The target is an RloB domain-containing protein from Bacteria.

Target sequence: MARKAKQPRGKKMNPTFFVFCEGKTEAAYIDLLRRSFRVPVEIIARVSDSNISQPYIDRCKRDRFTTSDDKTFLMFDLDVPGMLERLRKIKDAVLLLSNPSIEYWFLLHYKDTNKELSSAECLAMLKGIDADYQKGVFSTAMKKVLIDAIEEAAKRAKTKETYTNPSSTIHLLTDEITAVKR

Starting antibody Fv, with heavy (HC) and light (LC) chains each numbered sequentially: VH: QVQLVQSGAEVKETGESLNISCKVSGNTKSSNSFSWVRQMPGNGLEWMGRIATYGSSINYRPSFQGHVTISADKSTSTAYLQWRSLKASDTAMYYCARRVRMSLKSSEGAANVYIWGQGTMVTVSS VL: EIVMTQSPLTLPVTPGAPASISCRSSQSLSGLTVNKFLDWYLQKPGQSPQLLIYLGSNLLSGVPDRFSGSGSGTDFTLKISRVEAEDVGVYYCMQRLSGYDFGQGTRLEIK

Here is the predicted structure of the unmutated complex.
């Protein structure tokens, strides 16, 4: 039999995406994605203070129904020393890391930039684009951009050297979400 | 073409202060980050620390923390390495290195690589 | 800090013969892509270090194609298919996953 054209991925079971977050901005962004894509995807966001670890993640997952299709994501900023080394020790988790911060991922929705930036500079640039931006609060205009330009942001992110300033791997989650919608 | 020009060789005595510099010439579009690397006579390369001029971020190897000070002047694109009080063991060649972005031929993306200055020889006598 | 260990430390080679330099890291330098967080440098006598290979296997423009880099995880290799006199110097691997750490160097000599 000749190789047939691959159908779009078969029907996905509704996996639980365990997304462990650094702060409220990440949690608000994940909630925006969950609501806006309205796909058979359950995204569980947890704000983790400072003690992300394998035992902590394992405990959180024991309290929930899980399947072999579930995925674990760690969404963190790389603006502090030692975070990368700590996070890479965690097994079976996809690292959603933004250098310097998640605001760089948001900037990629508006423009392609390779400029080395601090977290404060990323925040200032976002406020220059949308004066109403505040950490953890998205304006109506910004929500629309974060959804409409999500694939373009992912394309831009894939051109960056992973983990260095500037970069983001949040596209590893958003590609999963947009693939389910397809 | 980006080039790094370091200040000239220094002959000093133990206890003296020293400030050596590294100036970027040419057009750099994506990064203002500098690193300093020590090479003691007859020995290998040893990363000392890094400064990102846009982020005011400075990272030292622990063995150099408190002994040297790394700084930069954004307006002149110049990085500095300073000692308040030199030791004989500070006798070494000192290189600065600046991060530049390069496109990857075999994949989408880029790499952040370093280009190096010519070195500054520092000789400290007791 | 990631410990980088090179071998051999001295490598005498007959002109035209191949050469191979090993670099091992105390932590994996592999990431999300085929690119590895390891670079190779050559320091010729009296000169500053020159980049040869970046991110494991990417040859810098202008470096002869007789140089190649390979490896993943904690084990990496620089190969020179046919050593020439101009290749004399000290070769360093450097990790750049977390900070920057160099190997001890491998001094290549023509015998």
């Amino acid at each position: 039999m000749a190789r047939k054209a691959k159908q779009p991925r078969g029907k996905k079971m509704n996996p639980t995406f365990f997304v462990f977050c650094e702060g409220k901005t990440e949690a608000a962004y994940i909630d925006l994605l969950r609501r806006s894509f309205r796909v058979p995807v359950e995204i569980i966001a947890r704000v983790s203070d400072s003690n992300i670890s394998q035992p902590y993640i394992d405990r959180c997952k024991r309290d929930r129904f899980t399947t072999s299709d579930d995925k674990t994501f760690l969404m963190f900023d790389l603006d502090v020393p030692g975070m990368l080394e700590r996070l890479r020790k965690i097994k079976d988790a996809v690292l959603l890391l933004s250098n310097p911060s998640i605001e760089y991922w948001f900037l990629l929705h508006y423009k392609d930039t390779n400029k080395e930036l601090s977290s404060a500079e990323c925040l200032a640039m976002l406020k220059g684009i949308d004066a109403d931006y505040q950490k953890g609060v998205f304006s109506t205009a910004m929500k629309k951009v974060l959804i409409d330009a999500i694939e373009e942001a992912a394309k831009r992110a894939k051109t960056k050297e992973t983990y260095t300033n500037p970069s983001s791997t949040i596209h590893l989650l958003t590609d999963e979400i947009t693939a389910v919608k397809r | 073409q980006v080039q790094l020009v370091q200040s000239g060789a220094e002959v000093k005595e133990t206890g003296e202060s020293l400030n050596i510099s590294c100036k970027v010439s040419g057009n750099t579009k994506s990064s203002n980050s500098f690193s300093w690397v020590r090479q003691m006579p007859g020995n290998g390369l040893e990363w000392m620390g890094r400064i990102a001029t846009y982020g005011s971020s400075i990272n030292y190897r622990p063995s150099f923390q408190g002994h040297v000070t790394i700084s930069a002047d954004k307006s002149t694109s110049t990085a500095y390495l300073q000692w308040r009080s030199l030791k004989a063991s500070d006798t070494a060649m000192y290189y600065c290195a600046r991060r530049v972005r390069m496109s990857l031929k075999s994949s989408e993306g880029a790499a952040n690589v370093y280009i190096w200055g010519q070195g500054t020889m520092v000789t400290v006598s007791s | 800090e990631i410990v980088m260990t090179q071998s051999p430390l001295t490598l005498p080679v007959t002109p035209g013969a191949p050469a191979s330099i090993s670099c091992r890291s105390s932590q994996s330098l592999s990431g999300l892509t085929v690119n590895k967080f390891l670079d190779w440098y050559l320091q010729k006598p009296g000169q500053s270090p020159q980049l040869l290979i970046y991110l494991g296997s990417n040859l810098l423009s202008g470096v002869p194609d007789r140089f190649s880099g390979s490896g993943s995880g904690t084990d990496f290799t620089l190969k020179i298919s046919r050593v020439e006199a101009e290749d004399v110097g000290v070769y360093y691997c450097m990790q750049r996953l977390s900070g920057y750490d160099f190997g001890q160097g491998t001094r290549l000599e023509i015998k």

All structures and binding outcomes here are computed, not measured.

## HC 30 and 112, LC 30

Could HC S30->D + HC N112->Y + LC S30->L boost affinity? HC S30 grazes target N114 to E116. HC N112 hydrogen-bonds to target T164 and, through its backbone, to E161, while the LC S30 backbone bonds to target R88.

Yes, predicted binding improves, and this variant becomes the template for further replacements. Both backbone bonds survive, and HC Y112 trades the T164 bond for packing on target E161 and T164. HC D30 makes no stable contact. The ring's broader surface may help, though no replacement is tested alone.

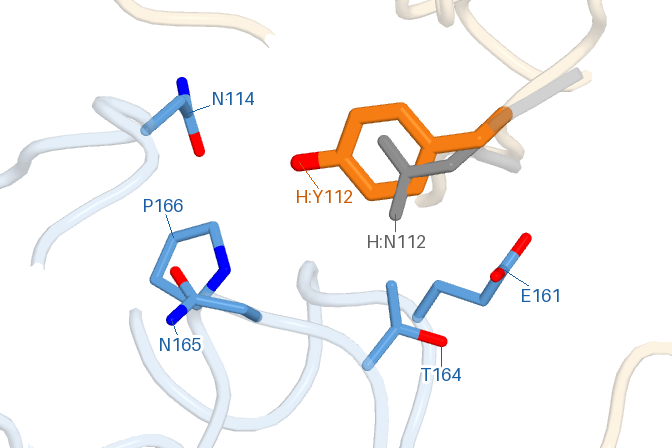
HC N112->Y near target E161 and T164, with the old side chain gray, the new one orange and target residues blue. The close-ups each come from a single predicted structure, whose polar contacts are dashed; a bond that most other predictions lack is treated as absent in the text.

## HC 53 and 101, LC 98

Is HC T53->L + HC R101->S + LC S98->I enhancing, neutral or detrimental? HC T53 rests on target E116 and L117. HC R101 packs and hydrogen-bonds with target N114, as LC S98 does with target E85.

Detrimental, the prediction says, so the template stays. HC L53 loses steady contact, HC S101 hardly reaches target N114, and LC I98 only packs on target E85. Lost polar contacts may contribute.

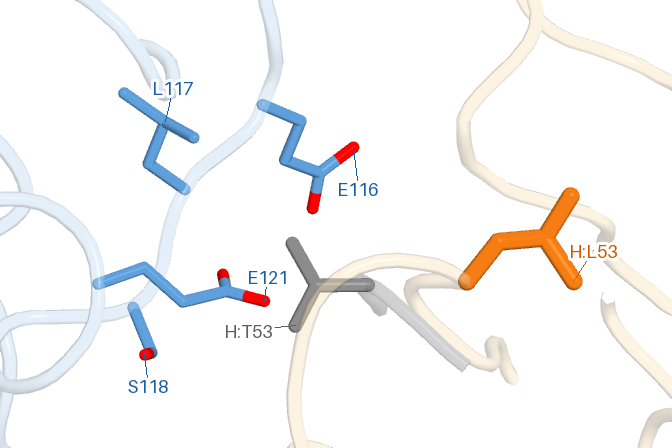
HC T53->L near target E116, L117 and E121.

## HC 101

Would HC R101->L make a stronger or weaker binder? In CDR-H3, this arginine meets target N114 but also lies near the like charge of target K160.

Much weaker, as modelled, and no reliable binding pose emerges. Leucine removes the possible repulsion, but arginine's reach and polar tip probably matter more.

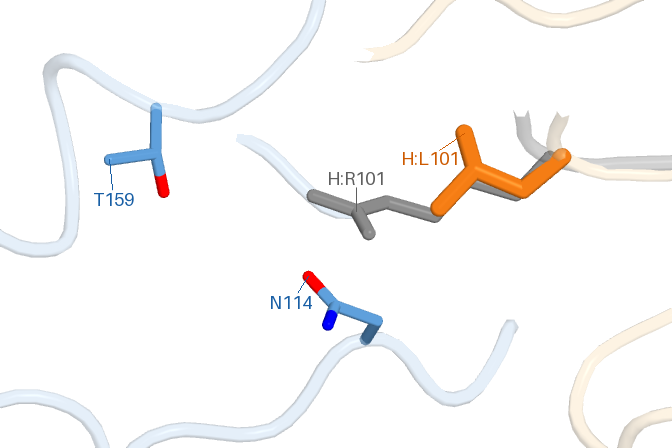
HC R101->L near target N114 and T159, overlaid on the template's pose.

## HC 33

Does HC S33->Y leave binding increased, decreased or unchanged? This CDR-H1 serine bonds to target E116 through its backbone.

Sharply decreased in the prediction. Tyrosine keeps that bond and packs on target E116, but HC T53 loses its packing and HC R101 its bond to target N114. The bulky ring may displace its neighbors.

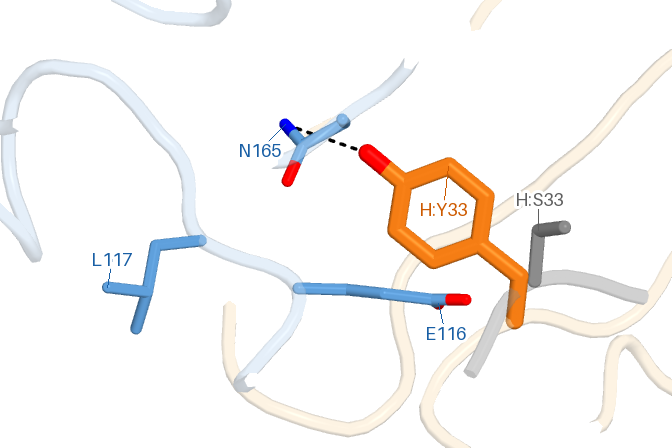
HC S33->Y near target E116, L117 and N165.

## LC 32

Does LC L32->P damage the interface? This CDR-L1 leucine lies against target T162 and L172.

Yes, predicted binding suffers. Proline keeps target T162 and exchanges L172 for Y163. Losing a hydrophobic contact or stiffening the loop could be the cost in this template.

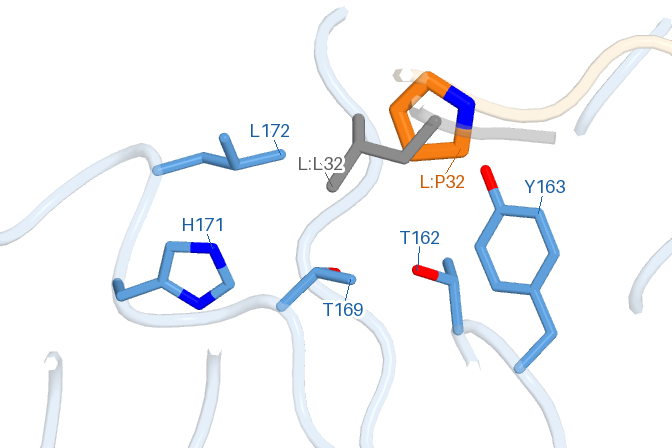
LC L32->P near target T162, Y163 and L172.

## HC 109, LC 28 and 31

Would HC G109->A + LC S28->I + LC G31->E hurt how the binder sticks? The glycines brush target T159 and Y163, respectively, and the LC S28 backbone bonds to target R88.

Yes, it is predicted to hurt. LC I28 packs on target R88 without the bond, while HC A109 and LC E31 find little to hold. The missing bond, or the flexibility lost with the glycines, may be responsible.

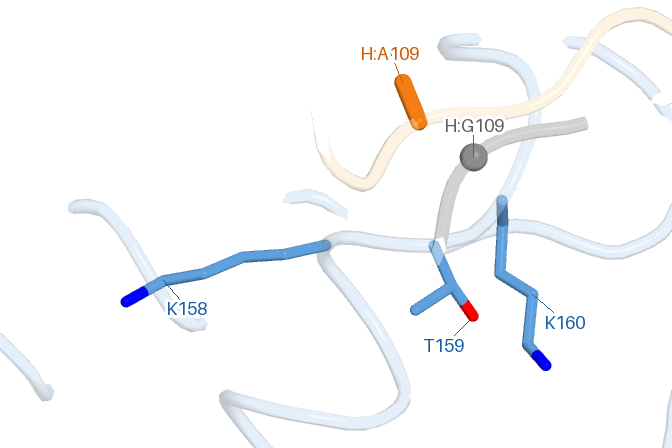
HC G109->A near target K158, T159 and K160.

## LC 96

Could LC R96->Y strengthen binding? This CDR-L3 arginine forms a salt bridge with target E161.

No, predicted binding falls steeply, leaving no credible pose. Tyrosine cannot balance the glutamate's charge, which suggests that the salt bridge is an anchor.

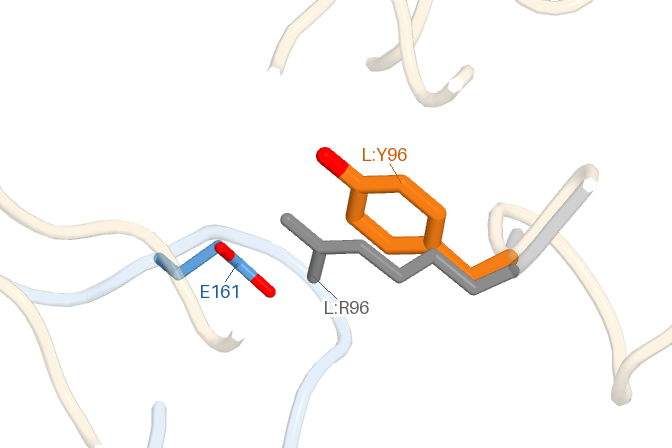
LC R96->Y near target E161, overlaid on the template's pose.

## HC 108 and 109, LC 32

How would you classify the effect of HC E108->D + HC G109->R + LC L32->P on affinity? Both HC residues skim target T159, and LC L32 packs on target T162 and L172.

Enhancing, by prediction, and all three enter the template. HC R109 packs on target T159 and bonds to the backbone of K158 and K160. HC D108 remains peripheral, and LC P32 again meets target T162 and Y163. Since proline alone was unfavorable, the HC pair probably supplies the gain, perhaps through arginine's reach to backbone oxygens.

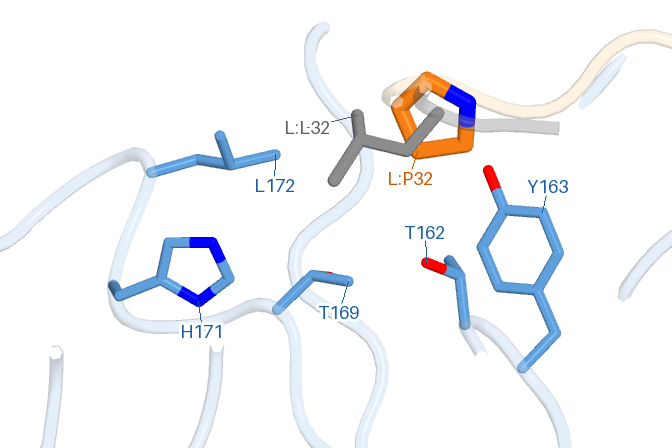
LC L32->P near target T162, Y163 and L172.

## HC 110

With HC A110->T, would you call the binder stronger or weaker? This CDR-H3 alanine shares a backbone-to-backbone hydrogen bond with target T159.

Stronger, as computed, and the template takes on the threonine. The bond persists, while HC D108 now packs on target T159 and HC N32 on target E116. With no new contact of its own, the branched side chain may act by steadying the loop.

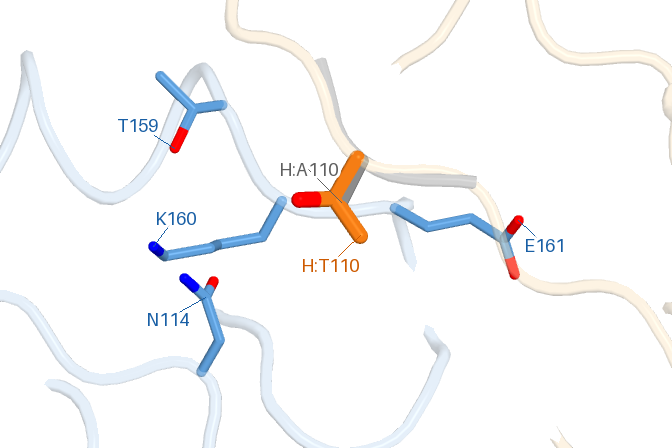
HC A110->T near target T159, K160 and E161.

## LC 33

Is binding increased, decreased or unchanged by LC T33->Y? This CDR-L1 threonine only just reaches target T162.

Greatly decreased, the model predicts. Tyrosine packs and hydrogen-bonds with target H171, but HC N32 loses contacts with target E116, and HC D108 with target T159. Reaching a new partner may shift the binder away from existing ones.

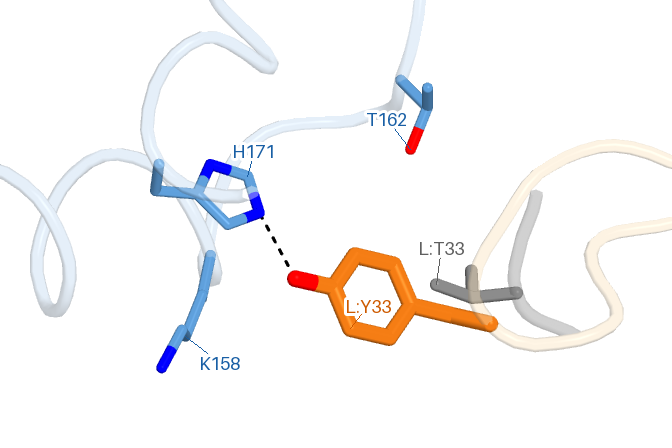
LC T33->Y near target T162 and H171.

## HC 28 and 54, LC 33

Does HC T28->D + HC Y54->S + LC T33->Y harm the interface? Neither HC residue has a lasting target contact, and LC T33 grazes target T162.

Yes, modelled binding suffers, though less than with the tyrosine alone. LC Y33 again bonds to target H171, and HC D108 again loses its packing. HC D28 stays free and HC S54 brushes target E121, so the contacts do not explain the milder loss.

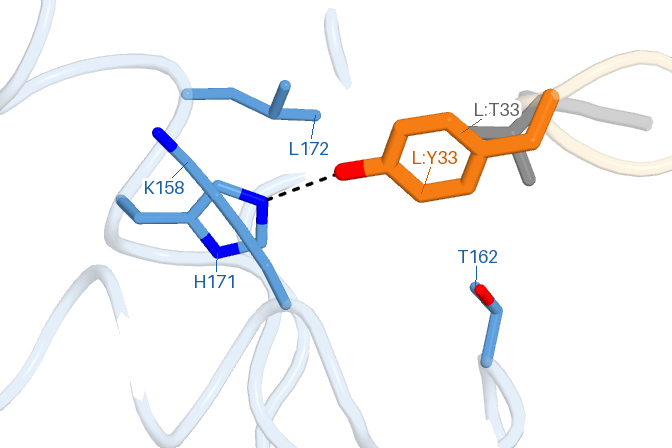
LC T33->Y near target T162, H171 and L172.

## HC 33 and 99, LC 98

Would HC S33->G + HC R99->H + LC S98->Y loosen the binder's hold? HC S33 hydrogen-bonds to target E116, while HC R99 forms a salt bridge with it and bonds to the target N165 backbone. LC S98 now just brushes target E85.

Yes, it is predicted to hurt badly, and no dependable pose is found. Glycine lacks a hydroxyl, and histidine is short and mostly uncharged, so target E116 probably loses support. The replacements' shares cannot be separated.

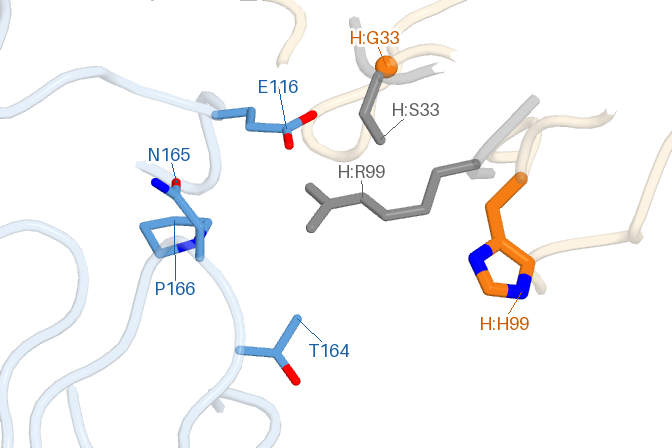
HC R99->H + HC S33->G near target E116 and N165, overlaid on the template's pose.

## HC 108, LC 32 and 37

Could HC D108->Y + LC P32->N + LC F37->L raise affinity? HC D108 packs on target T159. LC P32 and LC F37 both cover target T162 and Y163, with F37 also on E161.

No, computed affinity drops heavily. LC N32 gains hydrogen bonds to target L95 and Y163, but HC Y108 and LC L37 scarcely touch the target. The new bonds apparently cannot repay the lost packing, including that of the aromatic ring.

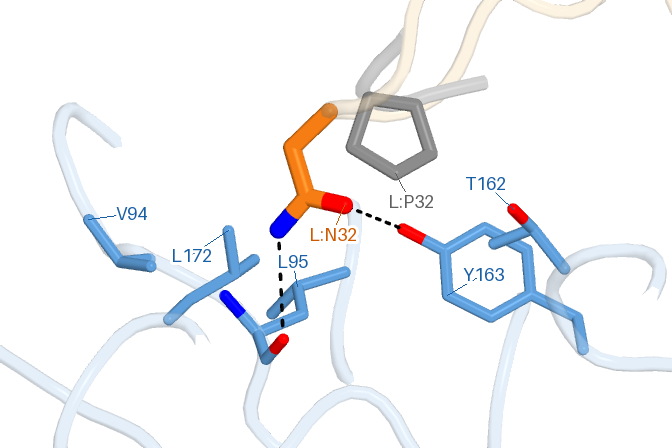
LC P32->N near target L95, Y163 and L172.

## HC 99 and 108, LC 32

Would HC R99->P + HC D108->T + LC P32->Y enhance affinity, reduce it or be neutral? HC R99 holds target E116 and N165, HC D108 meets target T159, and LC P32 rests on target T162 and Y163.

The prediction is a severe reduction, without a trustworthy pose. Proline removes a salt bridge and may distort CDR-H3. Both variants lacking HC R99 fare very poorly, which implicates it, although each carries other replacements.

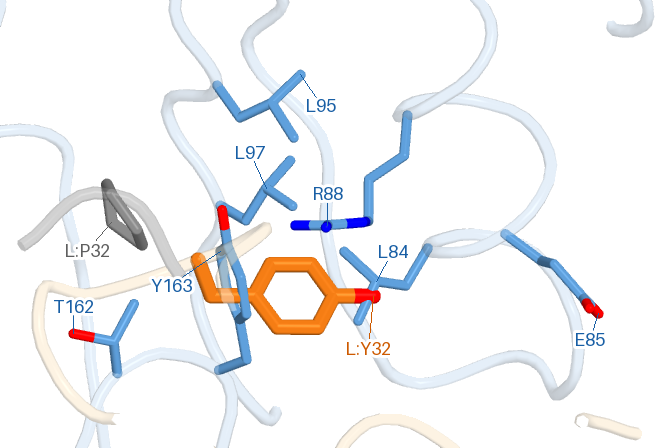
LC P32->Y near target T162 and Y163, overlaid on the template's pose.

## HC 32, 59 and 109

Does HC N32->S + HC N59->L + HC R109->D give a stronger or weaker binder? HC N32 packs and hydrogen-bonds with target E116. HC N59 skims target P81, and HC R109 now only skims target K158 and T159.

Far weaker, by prediction, and the pose is uncertain. Serine may be too short to replace asparagine, and aspartate would be repelled by the backbone oxygens that arginine can bond to. Neither explanation is tested alone.

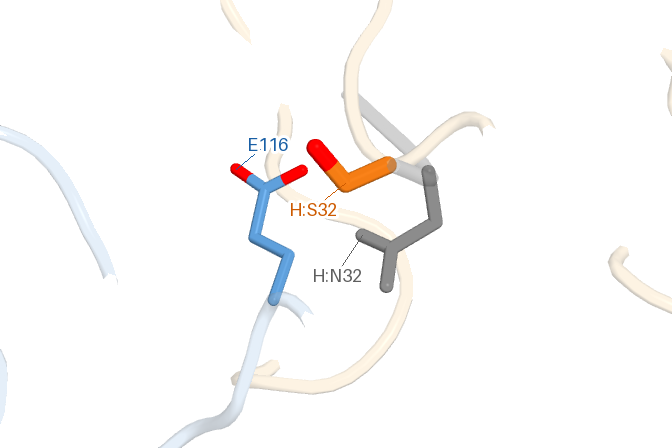
HC N32->S near target E116, overlaid on the template's pose.

## HC 110 and 111, LC 97

Will HC T110->K + HC A111->H + LC L97->W increase binding, decrease it or leave it unchanged? HC T110 pairs backbones with target T159, HC A111 grazes target E161, and LC L97 nestles against target L84, R88 and Y163.

Predicted binding decreases greatly, and the model settles on no clear pose. All three side chains grow, so crowding is a plausible cause.

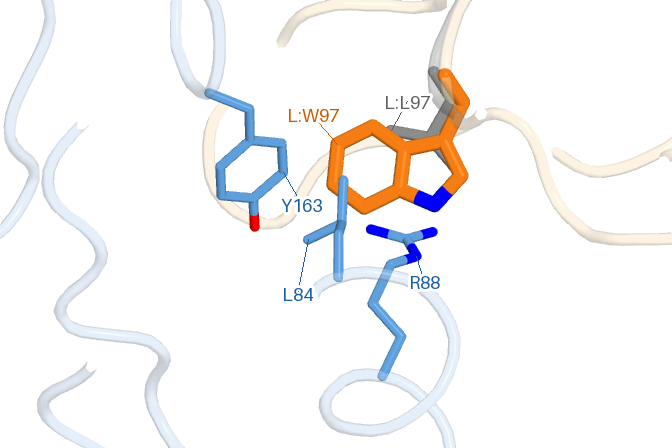
LC L97->W near target L84, R88 and Y163, overlaid on the template's pose.

## HC 102 and 112, LC 34

Is HC M102->I + HC Y112->F + LC V34->G damaging to the interface? HC Y112 packs on target E161 and T164, while the other two have no consistent target contact.

Yes, binding is expected to suffer. HC F112 keeps target E161 but loses T164, and the other positions still make no contact. Tyrosine's hydroxyl may extend the ring's reach, though changes in loop shape could also matter.

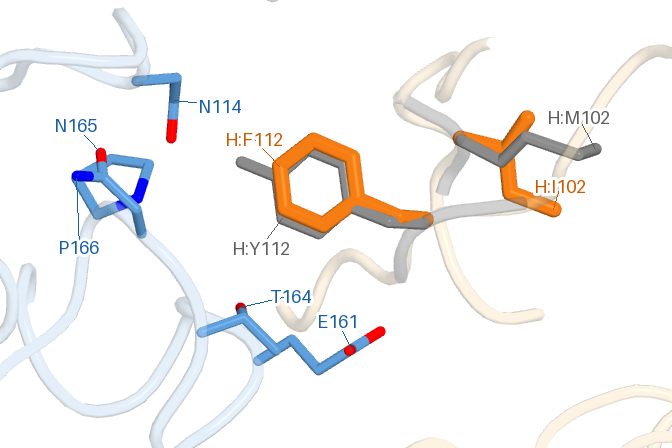
HC Y112->F + HC M102->I, shown with target E161, T164 and N165.

## What the predictions favor

The best design carries HC S30->D + HC E108->D + HC G109->R + HC A110->T + HC N112->Y + LC S30->L + LC L32->P. It is predicted to bind far better than the start, with a confidently modelled interface.

Final sequences: VH: QVQLVQSGAEVKETGESLNISCKVSGNTKDSNSFSWVRQMPGNGLEWMGRIATYGSSINYRPSFQGHVTISADKSTSTAYLQWRSLKASDTAMYYCARRVRMSLKSSDRTAYVYIWGQGTMVTVSS VL: EIVMTQSPLTLPVTPGAPASISCRSSQSLLGPTVNKFLDWYLQKPGQSPQLLIYLGSNLLSGVPDRFSGSGSGTDFTLKISRVEAEDVGVYYCMQRLSGYDFGQGTRLEIK

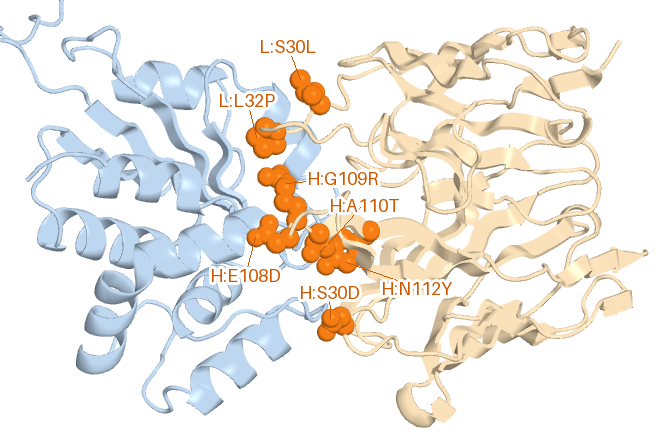
The final complex, with the target pale blue, the binder pale orange and side chains that differ from the start as orange spheres.

The predictions favor positive partners for the target's loop glutamates: HC R50 and HC R99 for E116, and LC R96 for E161. Compact polar residues at HC 32 and 33 add hydrogen bonds to target E116, and HC R101 suits neighboring target N114.

Along target T159 to T164, they favor threonine at HC 110 and aromatic rings at HC 112 and LC 37. Arginine at HC 109 may help, although its contacts vary. On the target helix bearing L84 and R88, the favored design keeps a medium-sized hydrophobic side chain at LC 97 and backbone bonds from LC 28 and 30.

The models argue against removing the arginines, placing tyrosine at HC 33 or LC 33, or enlarging several interface residues together. A new contact is no sure gain when established ones are lost along with it.